Designing a minibinder against an Amycolatopsis acetyltransferase

A tryptophan, the only one in the target sequence, sits on a strand between a leucine-rich stretch and an alanine-rich helix. Together they form a largely hydrophobic site on a GNAT family N-acetyltransferase from Amycolatopsis. Our starting point is a 78-residue minibinder.

Target: MVGQLGHPRPVTPLLLDESAAGELLTLQRAAFLVEARAHRNLELPPLMETLEQVRAALTDPECPVWGVRDAGRLVATVRLRVAGDVGEVVRLAVAPDRQGEGLGRALLLAAEAAAPAGVTRFRLCTGERSAGPLHLYAKLGYRETHRSPEADYQLVHLEKPRADGRAAIR

Starting binder: GPSYNLLFSKEIMELLESPEYEEKPPAFRKAFDEGRKKAAENPDKIYMVDYDYETKEVKLVEVTPEEAEEYIKNNSSQ

Co-folded model of the target and the binder:
């Protein structure tokens, strides 16, 4: 059905556990260097996170972590950090050699669909110079709510209400 | 060993990525809530959230390690 020049074939997101921590940290650091260059900031939280903190996230039941593997390699990941009725999408990372293939979109859709039932809205933020991610989020229905200062640039905060699931699939 | 015991089927992802899909059915939420619970309680078993186009059902199924690995291998670009 879906033929990919590296894209249209559906992927099978996996709920990661603690044993993925090392490869997750490696992927995260590689992926977020693009963001670091765009904002001239090597102290982004994803680049400062330690292996112990990654393990804590992978064992936190309020923080589902999804990933995609290709030929045994973890090539994309995302976390949904749940607090009350809010799901915060964090650490969306795609391996540098696999960007532009729709993996980020697929994982974002998966994390939203699989969010715990009590989640009624999603939030995320990214730097103002992150044109690709901002375009992706807008296409998926995220809308800017505010900006906050960060270093010498601004973080753009976005929110999307969770669909109630009543409309028919067309 | 594999670092997972819950996954999406291809069918669920095809549905989520469909241009005609505007809202996620409530059944996804129930299946994934159950899936996370079962996966946590049964670390030696593997579960998949699946969609049957003929019956229009979203359901949680148990899969073998071999079935899961075959699904993951089919993620490969070729």
């Amino acid at each position: 059905m879906v033929g990919q020049l590296g894209h249209p074939r559906p992927v099978t997101p996996l709920l990661l556990d603690e044993s993925a921590a090392g490869e997750l940290l490696t992927l995260q650091r590689a992926a977020f260097l693009v963001e670091a260059r765009a904002h001239r900031n090597l102290e982004l939280p994803p680049l400062m996170e330690t292996l112990e903190q990654v393990r804590a996230a992978l064992t936190d039941p309020e923080c589902p972590v999804w990933g995609v593997r290709d030929a045994g390699r973890l090539v994309a990941t995302v976390r949904l950090r749940v607090a009350g009725d809010v799901g915060e999408v964090v650490r969306l990372a795609v391996a540098p050699d696999r960007q532009g293939e729709g993996l980020g979109r697929a994982l974002l859709l998966a994390a939203e669909a699989a969010a715990p039932a009590g989640v009624t809205r999603f939030r995320l933020c990214t730097g103002e110079r992150s044109a690709g991610p901002l375009h992706l989020y807008a296409k998926l229905g995220y809308r800017e709510t505010h900006r906050s200062p960060e270093a010498d640039y601004q973080l753009v905060h976005l929110e999307k209400p969770r669909a109630d699931g009543r409309a028919a699939i067309r | 060993g594999p670092s997972y015991n819950l996954l999406f089927s291809k069918e669920i992802m095809e549905l989520l990525e469909s241009p005609e899909y505007e809202e996620k059915p409530p059944a996804f939420r129930k299946a994934f809530d159950e899936g996370r619970k079962k996966a946590a309680e049964n670390p030696d078993k593997i579960y998949m959230v699946d969609y049957d186009y003929e019956t229009k059902e979203v359901k949680l199924v148990e899969v073998t390690p071999e079935e899961a690995e075959e699904y993951i291998k089919n993620n490969s670009s070729q």

All structures and binding effects here are computed rather than measured, so they may be mistaken.

In the starting model, the binder's first strand and the loop before it make backbone hydrogen bonds with target P13, L15 and D17. Its first two helices cover the target helix running through R105 to A114, and its third lies near target T12 and L14. Each mutant is made from the running best and compared with it. Substitutions always refer to the binder.

1. Q: Could F8->L weaken the interaction with the target? A: Unlikely; it is predicted to strengthen it. Binder F8, on the first strand, rests against target P13, W66, A110 and A114. Leucine gives up A114 but keeps the rest, along with the backbone hydrogen bond to P13. A smaller, more flexible hydrophobic group may fit this patch more comfortably. The substitution is carried forward.

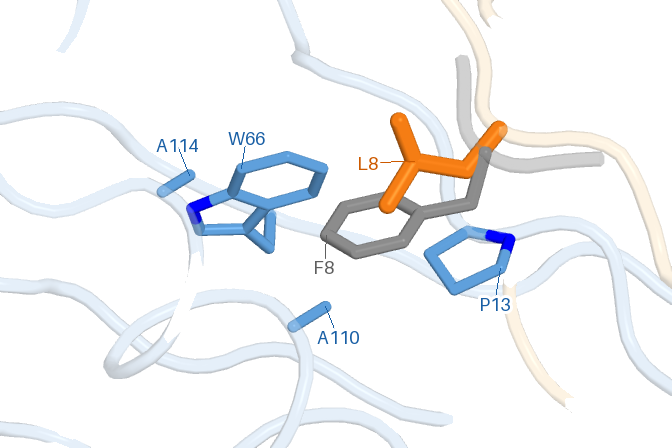
F8->L near target P13, W66, A110 and A114, with the old side chain gray, the new one orange and target residues blue. Dashes in these pictures mark polar contacts in a single prediction; only those that persist from model to model count as bonds in the text.

2. Q: Is L8->A/M13->F predicted to be better, worse or tied? A: Much worse, with no reliable bound structure. Binder L8 and first-helix M13 both lean on target P13 and A110. Alanine may leave a gap there and phenylalanine may crowd it, but their effects cannot be separated.

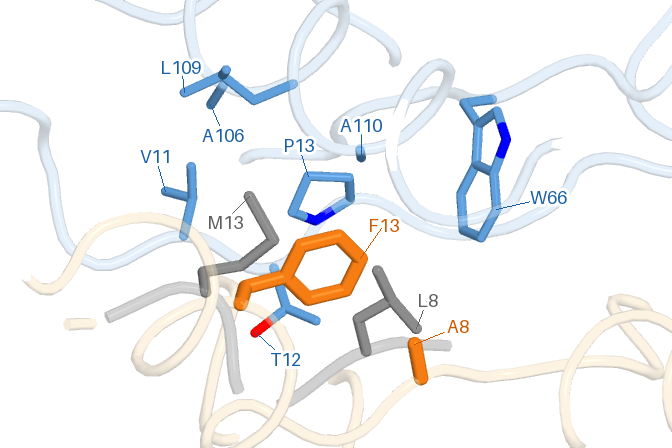
L8->A/M13->F near target P13, W66, A106 and A110.

3. Q: Compared with the running best, does R29->N improve predicted binding? A: No, it declines sharply, and the model cannot place the binder with confidence. Binder R29, on the second helix, forms a salt bridge with target D164 despite the like charge of nearby R162. Short, neutral asparagine cannot make that bridge, which suggests that arginine's reach and charged tip matter here.

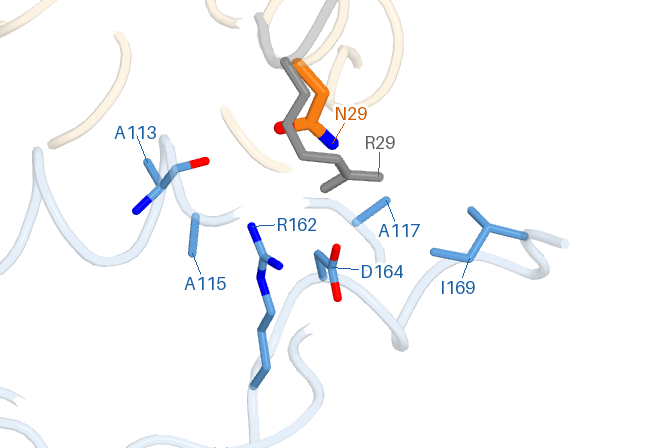
R29->N, overlaid on the earlier pose, near target R162 and D164.

4. Q: Could S3->I/Y4->W/N75->R weaken the interaction? A: Yes, it likely weakens it greatly, and no dependable pose emerges. In the binder's opening loop, S3 hydrogen-bonds to target D17 and R69 while Y4 lies on L14. Third-helix N75 hydrogen-bonds to target R9 and T12. All three replacements are bulkier, and any could upset these close contacts.

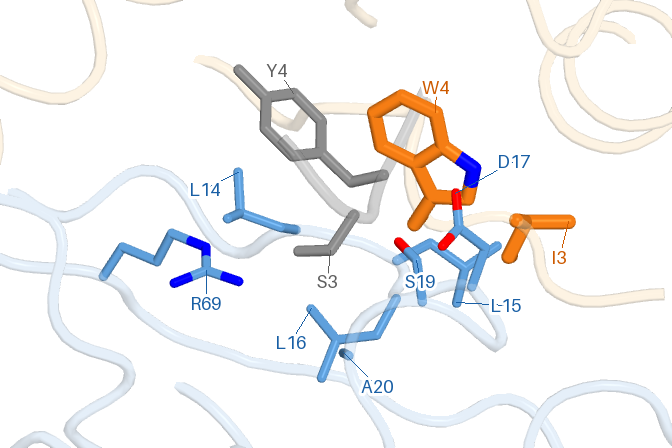
S3->I and Y4->W, overlaid on the earlier pose, near target L14, D17 and R69.

5. Q: How should we tag S76->H: better, worse or tie? A: Worse, by prediction. Binder S76, on the third helix, hydrogen-bonds to target D70, whereas histidine finds no lasting partner. Binder Y71 gains a backbone hydrogen bond to target T12, apparently too little to make up for the small hydroxyl group.

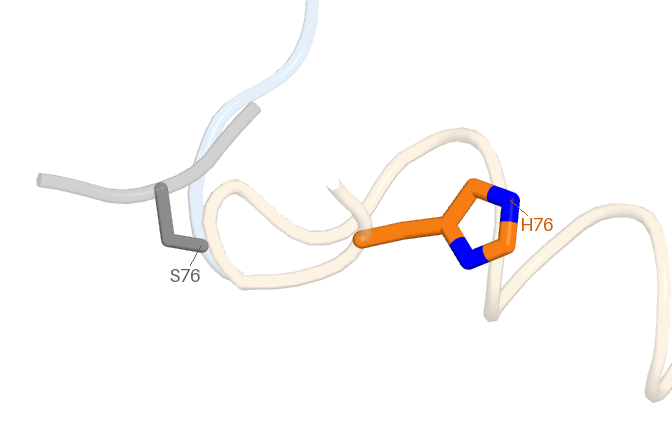
S76->H, with the old binder overlaid on the new pose and no target residue near enough to draw.

6. Q: Does P25->A/F32->Y/Y53->K bind better than the running best? A: Yes, predicted binding improves. On the binder's second helix, Y32 keeps phenylalanine's contacts with target W66 and A114, while A25 only grazes the D164 that proline rested on. Loop position 53 stays off the target. The contacts do not explain the gain, and all three substitutions go forward together.

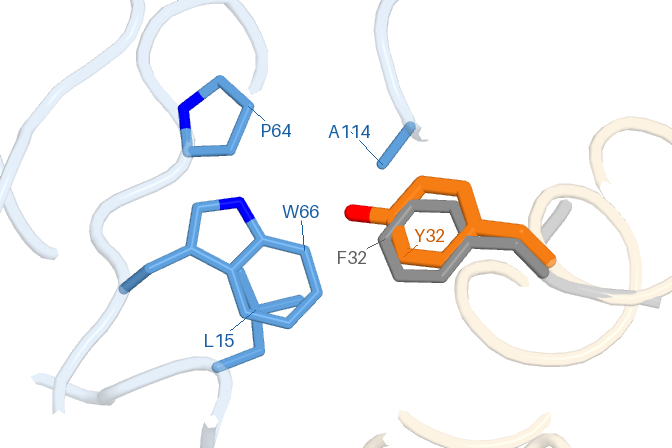
F32->Y near target L15, P64, W66 and A114.

7. Q: Might E22->W/R29->Q/Y71->W weaken the interaction? A: Yes, a large loss is predicted, and the binder docks differently. Binder E22 only brushed target A167 and A168, but W22 lies on target T26 and R73. Binder Q29 also moves to T26, away from target R162, and W71 loses tyrosine's faint contact with target T12. These new contacts belong to another pose, so they add nothing to the original interface.

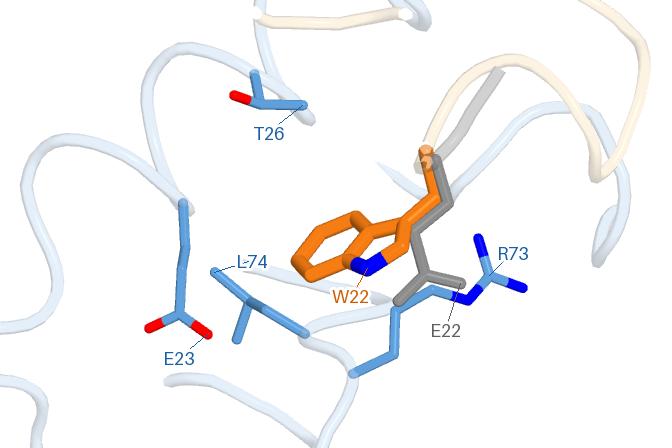
E22->W, with the old binder overlaid on the new pose, near target T26 and R73.

8. Q: Which tag fits L16->F/R29->K/N74->E: better, worse or tie? A: Far worse in the prediction. On the binder's first helix, F16 extends leucine's contact with target A113 to L109 and A110. Binder K29 remains near target R162, position 74 has no steady contact either way, and Y4 loses its backbone hydrogen bond to target D17. Neither extra packing nor a conserved positive charge saves this mutant, though the cause is unresolved.

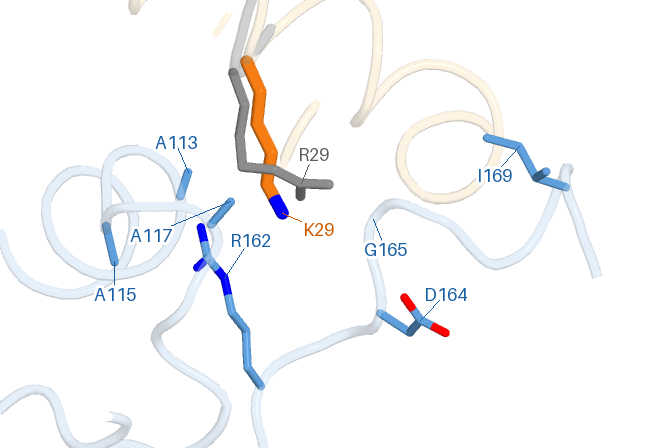
R29->K near target A117, R162 and D164.

9. Q: Against the running best, is K10->A/R29->Y expected to improve binding? A: No, predicted binding falls steeply and the pose becomes uncertain. Alanine removes the first-helix side chain that lay on target P10. Tyrosine relieves the like-charge pairing with target R162, but the earlier asparagine result suggests that losing arginine could be enough to explain the decline.

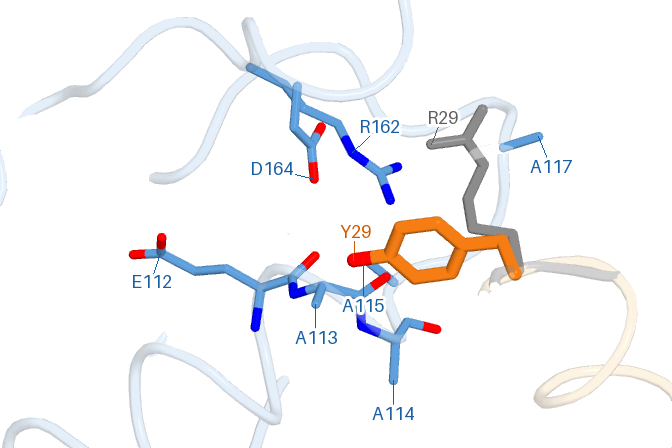
R29->Y, overlaid on the earlier pose, near target A117, R162 and D164.

10. Q: Could S3->N/N5->S/I72->L weaken the interaction? A: Unlikely; predicted binding stays similar. Binder N3 adds hydrogen bonds to target S19, S5 pairs its backbone with target L15, and L72 trades target R69 for T12. Binder R29 also regains its bridge to target D164. However, binder Y4 loses its bond to target D17, and L6 its packing on target L15. Gains and losses may cancel, and the running best stays.

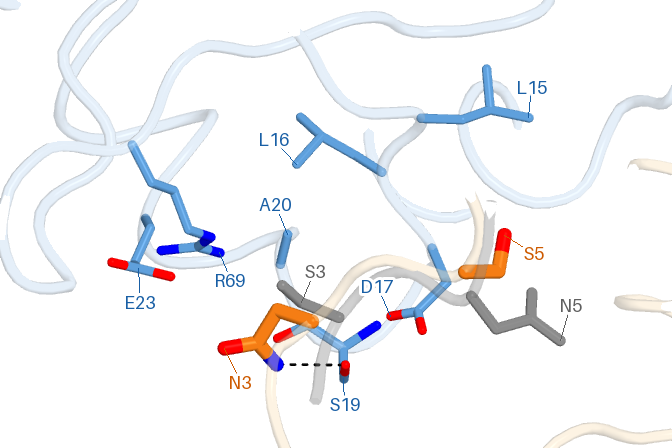
S3->N and N5->S near target L15, D17, S19 and R69.

11. Q: Does K10->M/E22->S/P26->E rate as better, worse or a tie? A: Much worse, as modelled, with no trustworthy pose. Binder K10 lay on target P10, while second-helix E22 and P26 sat by target A168. Replacing proline could loosen the helix's start and bring a negative charge toward target D164, but that is one possibility among several.

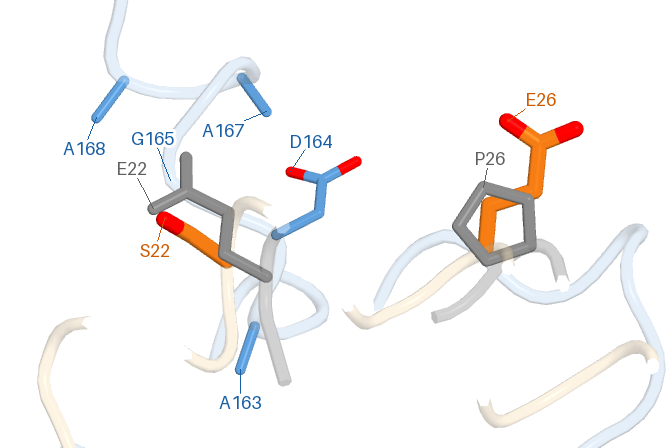
E22->S and P26->E near target D164, G165, A167 and A168.

12. Q: Does S3->G/L7->F improve on the running best? A: Yes, binding is predicted to improve. Binder G3 gives up serine's contacts with target A20 and R69, keeps the backbone bond to D17 and adds one to S19. Binder F7 covers target L14, as leucine did. Nearby, binder P2 bonds to target R69, Y4 reaches target L16 and N5 pairs with target L15. Glycine's flexibility may let this segment settle closer, though phenylalanine could also contribute. Both are kept.

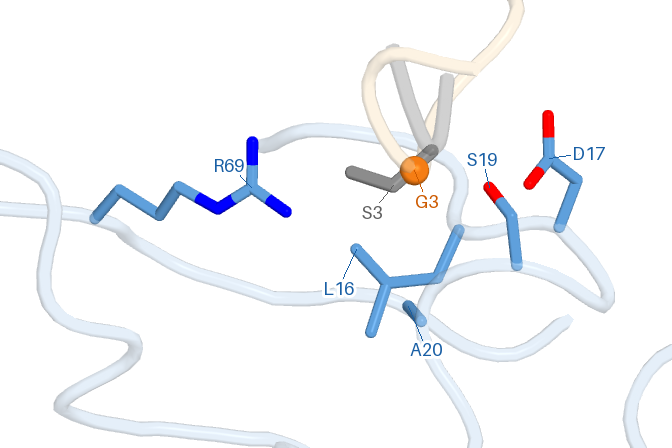
S3->G near target L16, D17, S19 and R69.

13. Q: Could R29->E/S77->D weaken the interaction? A: Yes, probably by a lot, and the model finds no convincing pose. Binder R29 bridges to target D164 in the running best, and S77, in the tail, skims target D70. Each substitution puts an acid near an acid, so repulsion is plausible at either site.

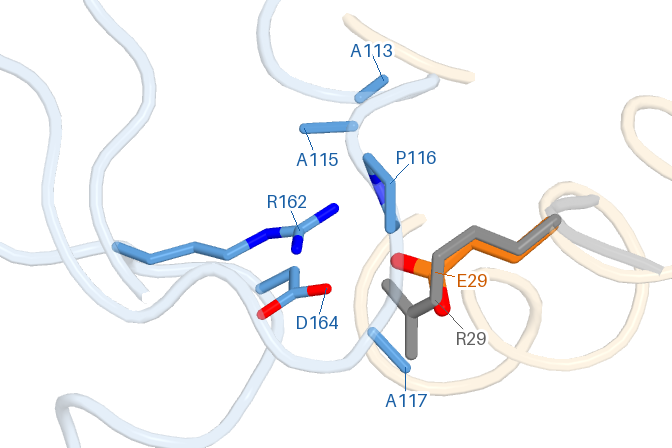
R29->E, overlaid on the earlier pose, near target R162 and D164.

14. Q: Better, worse or tie for L16->Q/E17->R/I72->L? A: Far worse by prediction, with the pose unresolved. On the binder's first helix, L16 covers target A113 and E17 forms a salt bridge with target R105. Glutamine makes the first contact polar, and arginine sets like charges together at the second. These seem likelier causes than I72->L, beside target L14, which appeared in the earlier tie.

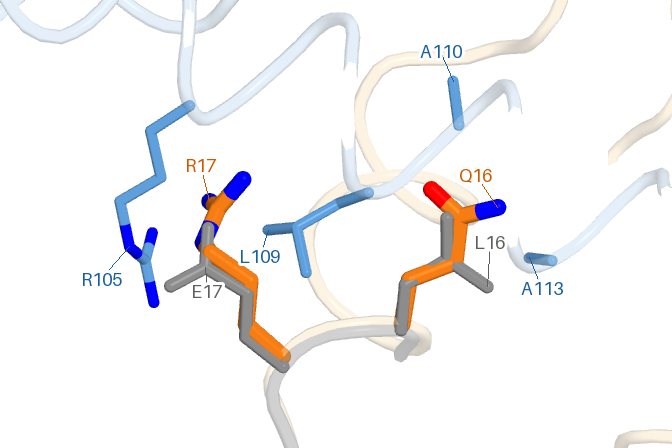
L16->Q and E17->R, overlaid on the earlier pose, near target R105, L109 and A113.

15. Q: Compared with the running best, does Q78->L improve binding? A: No, predicted binding is on a par. The binder's last residue goes from grazing target R9 to resting against R9, D70 and L103. A chain end is often mobile, which may be why the added contacts bring no clear gain. Glutamine stays.

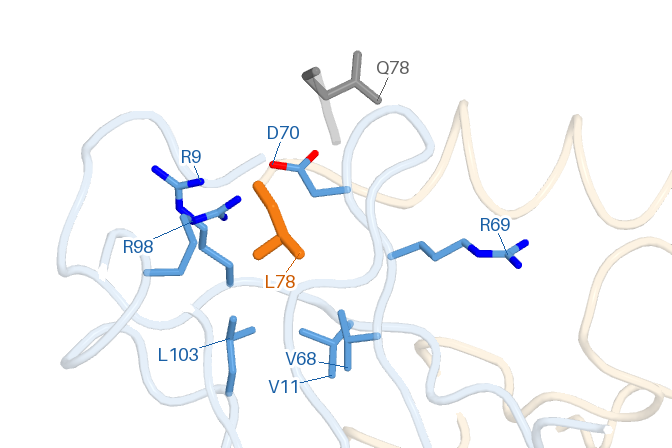
Q78->L, with the old binder overlaid on the new pose, near target R9, D70 and L103.

16. Q: Could M13->W weaken the interaction? A: Yes, the predicted loss is large. Binder M13 fits among target P13, A106 and A110. Tryptophan keeps A106 but shifts toward target P8, P10, V11 and L109. Binder L8 loses target A110, Y4 loses target L16, and N5 no longer pairs with target L15. The rigid ring seems to fit poorly where a slender chain lay, disturbing the neighbouring strand.

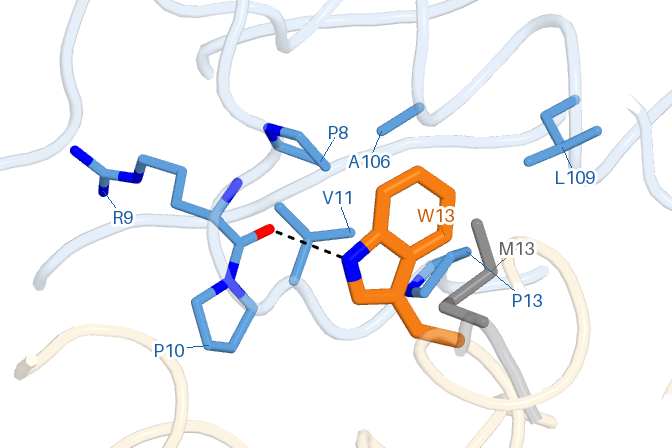
M13->W near target P10, V11, P13, A106 and L109.

17. Q: Would you tag M13->L/F28->Y/I72->M better, worse or tie? A: Much worse, the prediction says. Binder L13 touches target V11 and A106 but misses P13 and A110. Second-helix Y28 retains target A113 and A114, and M72 adds target T12 to L14. Binder Y4 and N5 lose the same contacts as with M13->W, hinting that methionine's shape matters, although this mutant does not isolate it.

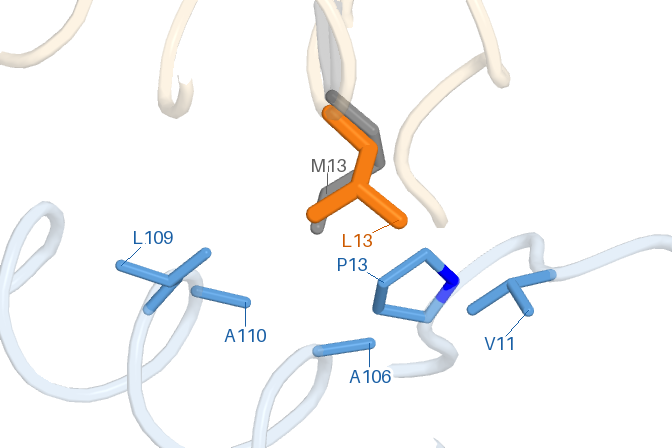
M13->L near target V11, P13, A106 and A110.

18. Q: Set beside the running best, does Y4->E/L8->F improve binding? A: No, predicted binding declines greatly. Binder E4 gains a salt bridge with target R69 but sits near the like-charged D17, and binder P2 and G3 lose their backbone hydrogen bonds. Binder F8 keeps target W66 and A110 but no longer rests on P13. The new bridge seems a poor trade, and undoing the first trial's substitution may add to the cost.

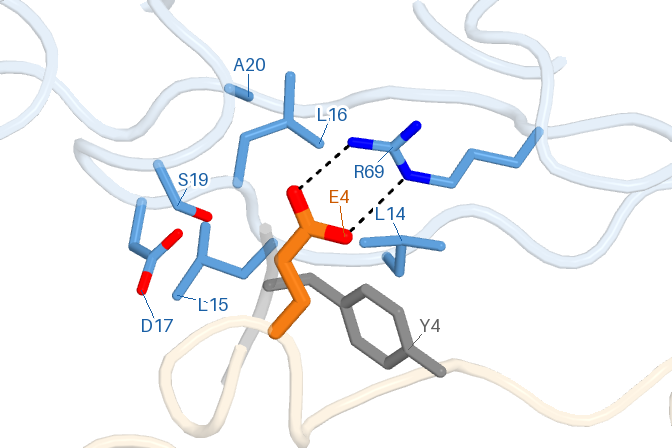
Y4->E near target L14, L16, D17 and R69.

The overall best is mutant 12, which carries S3->G/L7->F/F8->L/P25->A/F32->Y/Y53->K. It is predicted to bind far better than the start, with a confidently modelled interface.

Final binder: GPGYNLFLSKEIMELLESPEYEEKAPAFRKAYDEGRKKAAENPDKIYMVDYDKETKEVKLVEVTPEEAEEYIKNNSSQ

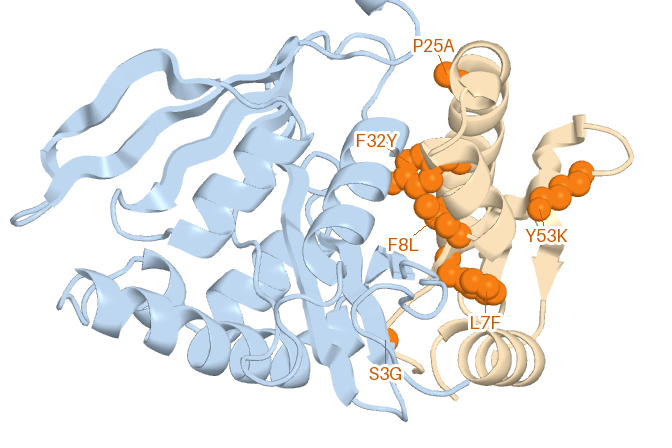
The final complex, with the target pale blue, the binder pale orange and side chains that differ from the start shown as orange spheres.

So what does this target want? The predictions favor a binder whose residues 2 to 8 make backbone hydrogen bonds with target P13, L15, D17, S19 and R69. The best version has glycine at 3, with Y4 and F7 covering target L14. Around target P13, W66 and the alanine-rich helix, they favor leucine at 8 and slender methionine at 13, backed by L16, F28 and Y32. Arginine at 29 faces target D164, glutamate at 17 faces target R105, and a small hydroxyl suits 76, where it ends up bonding to target T12.

The predictions argue against bulk at 13, histidine at 76 and replacing R29. With less certainty, since these substitutions came in groups, they also discourage acid at 4 and charge reversal at 17. Extra contacts at the tail bring no clear predicted gain, and those won at the expense of the backbone pairing tend to come with weaker predicted binding.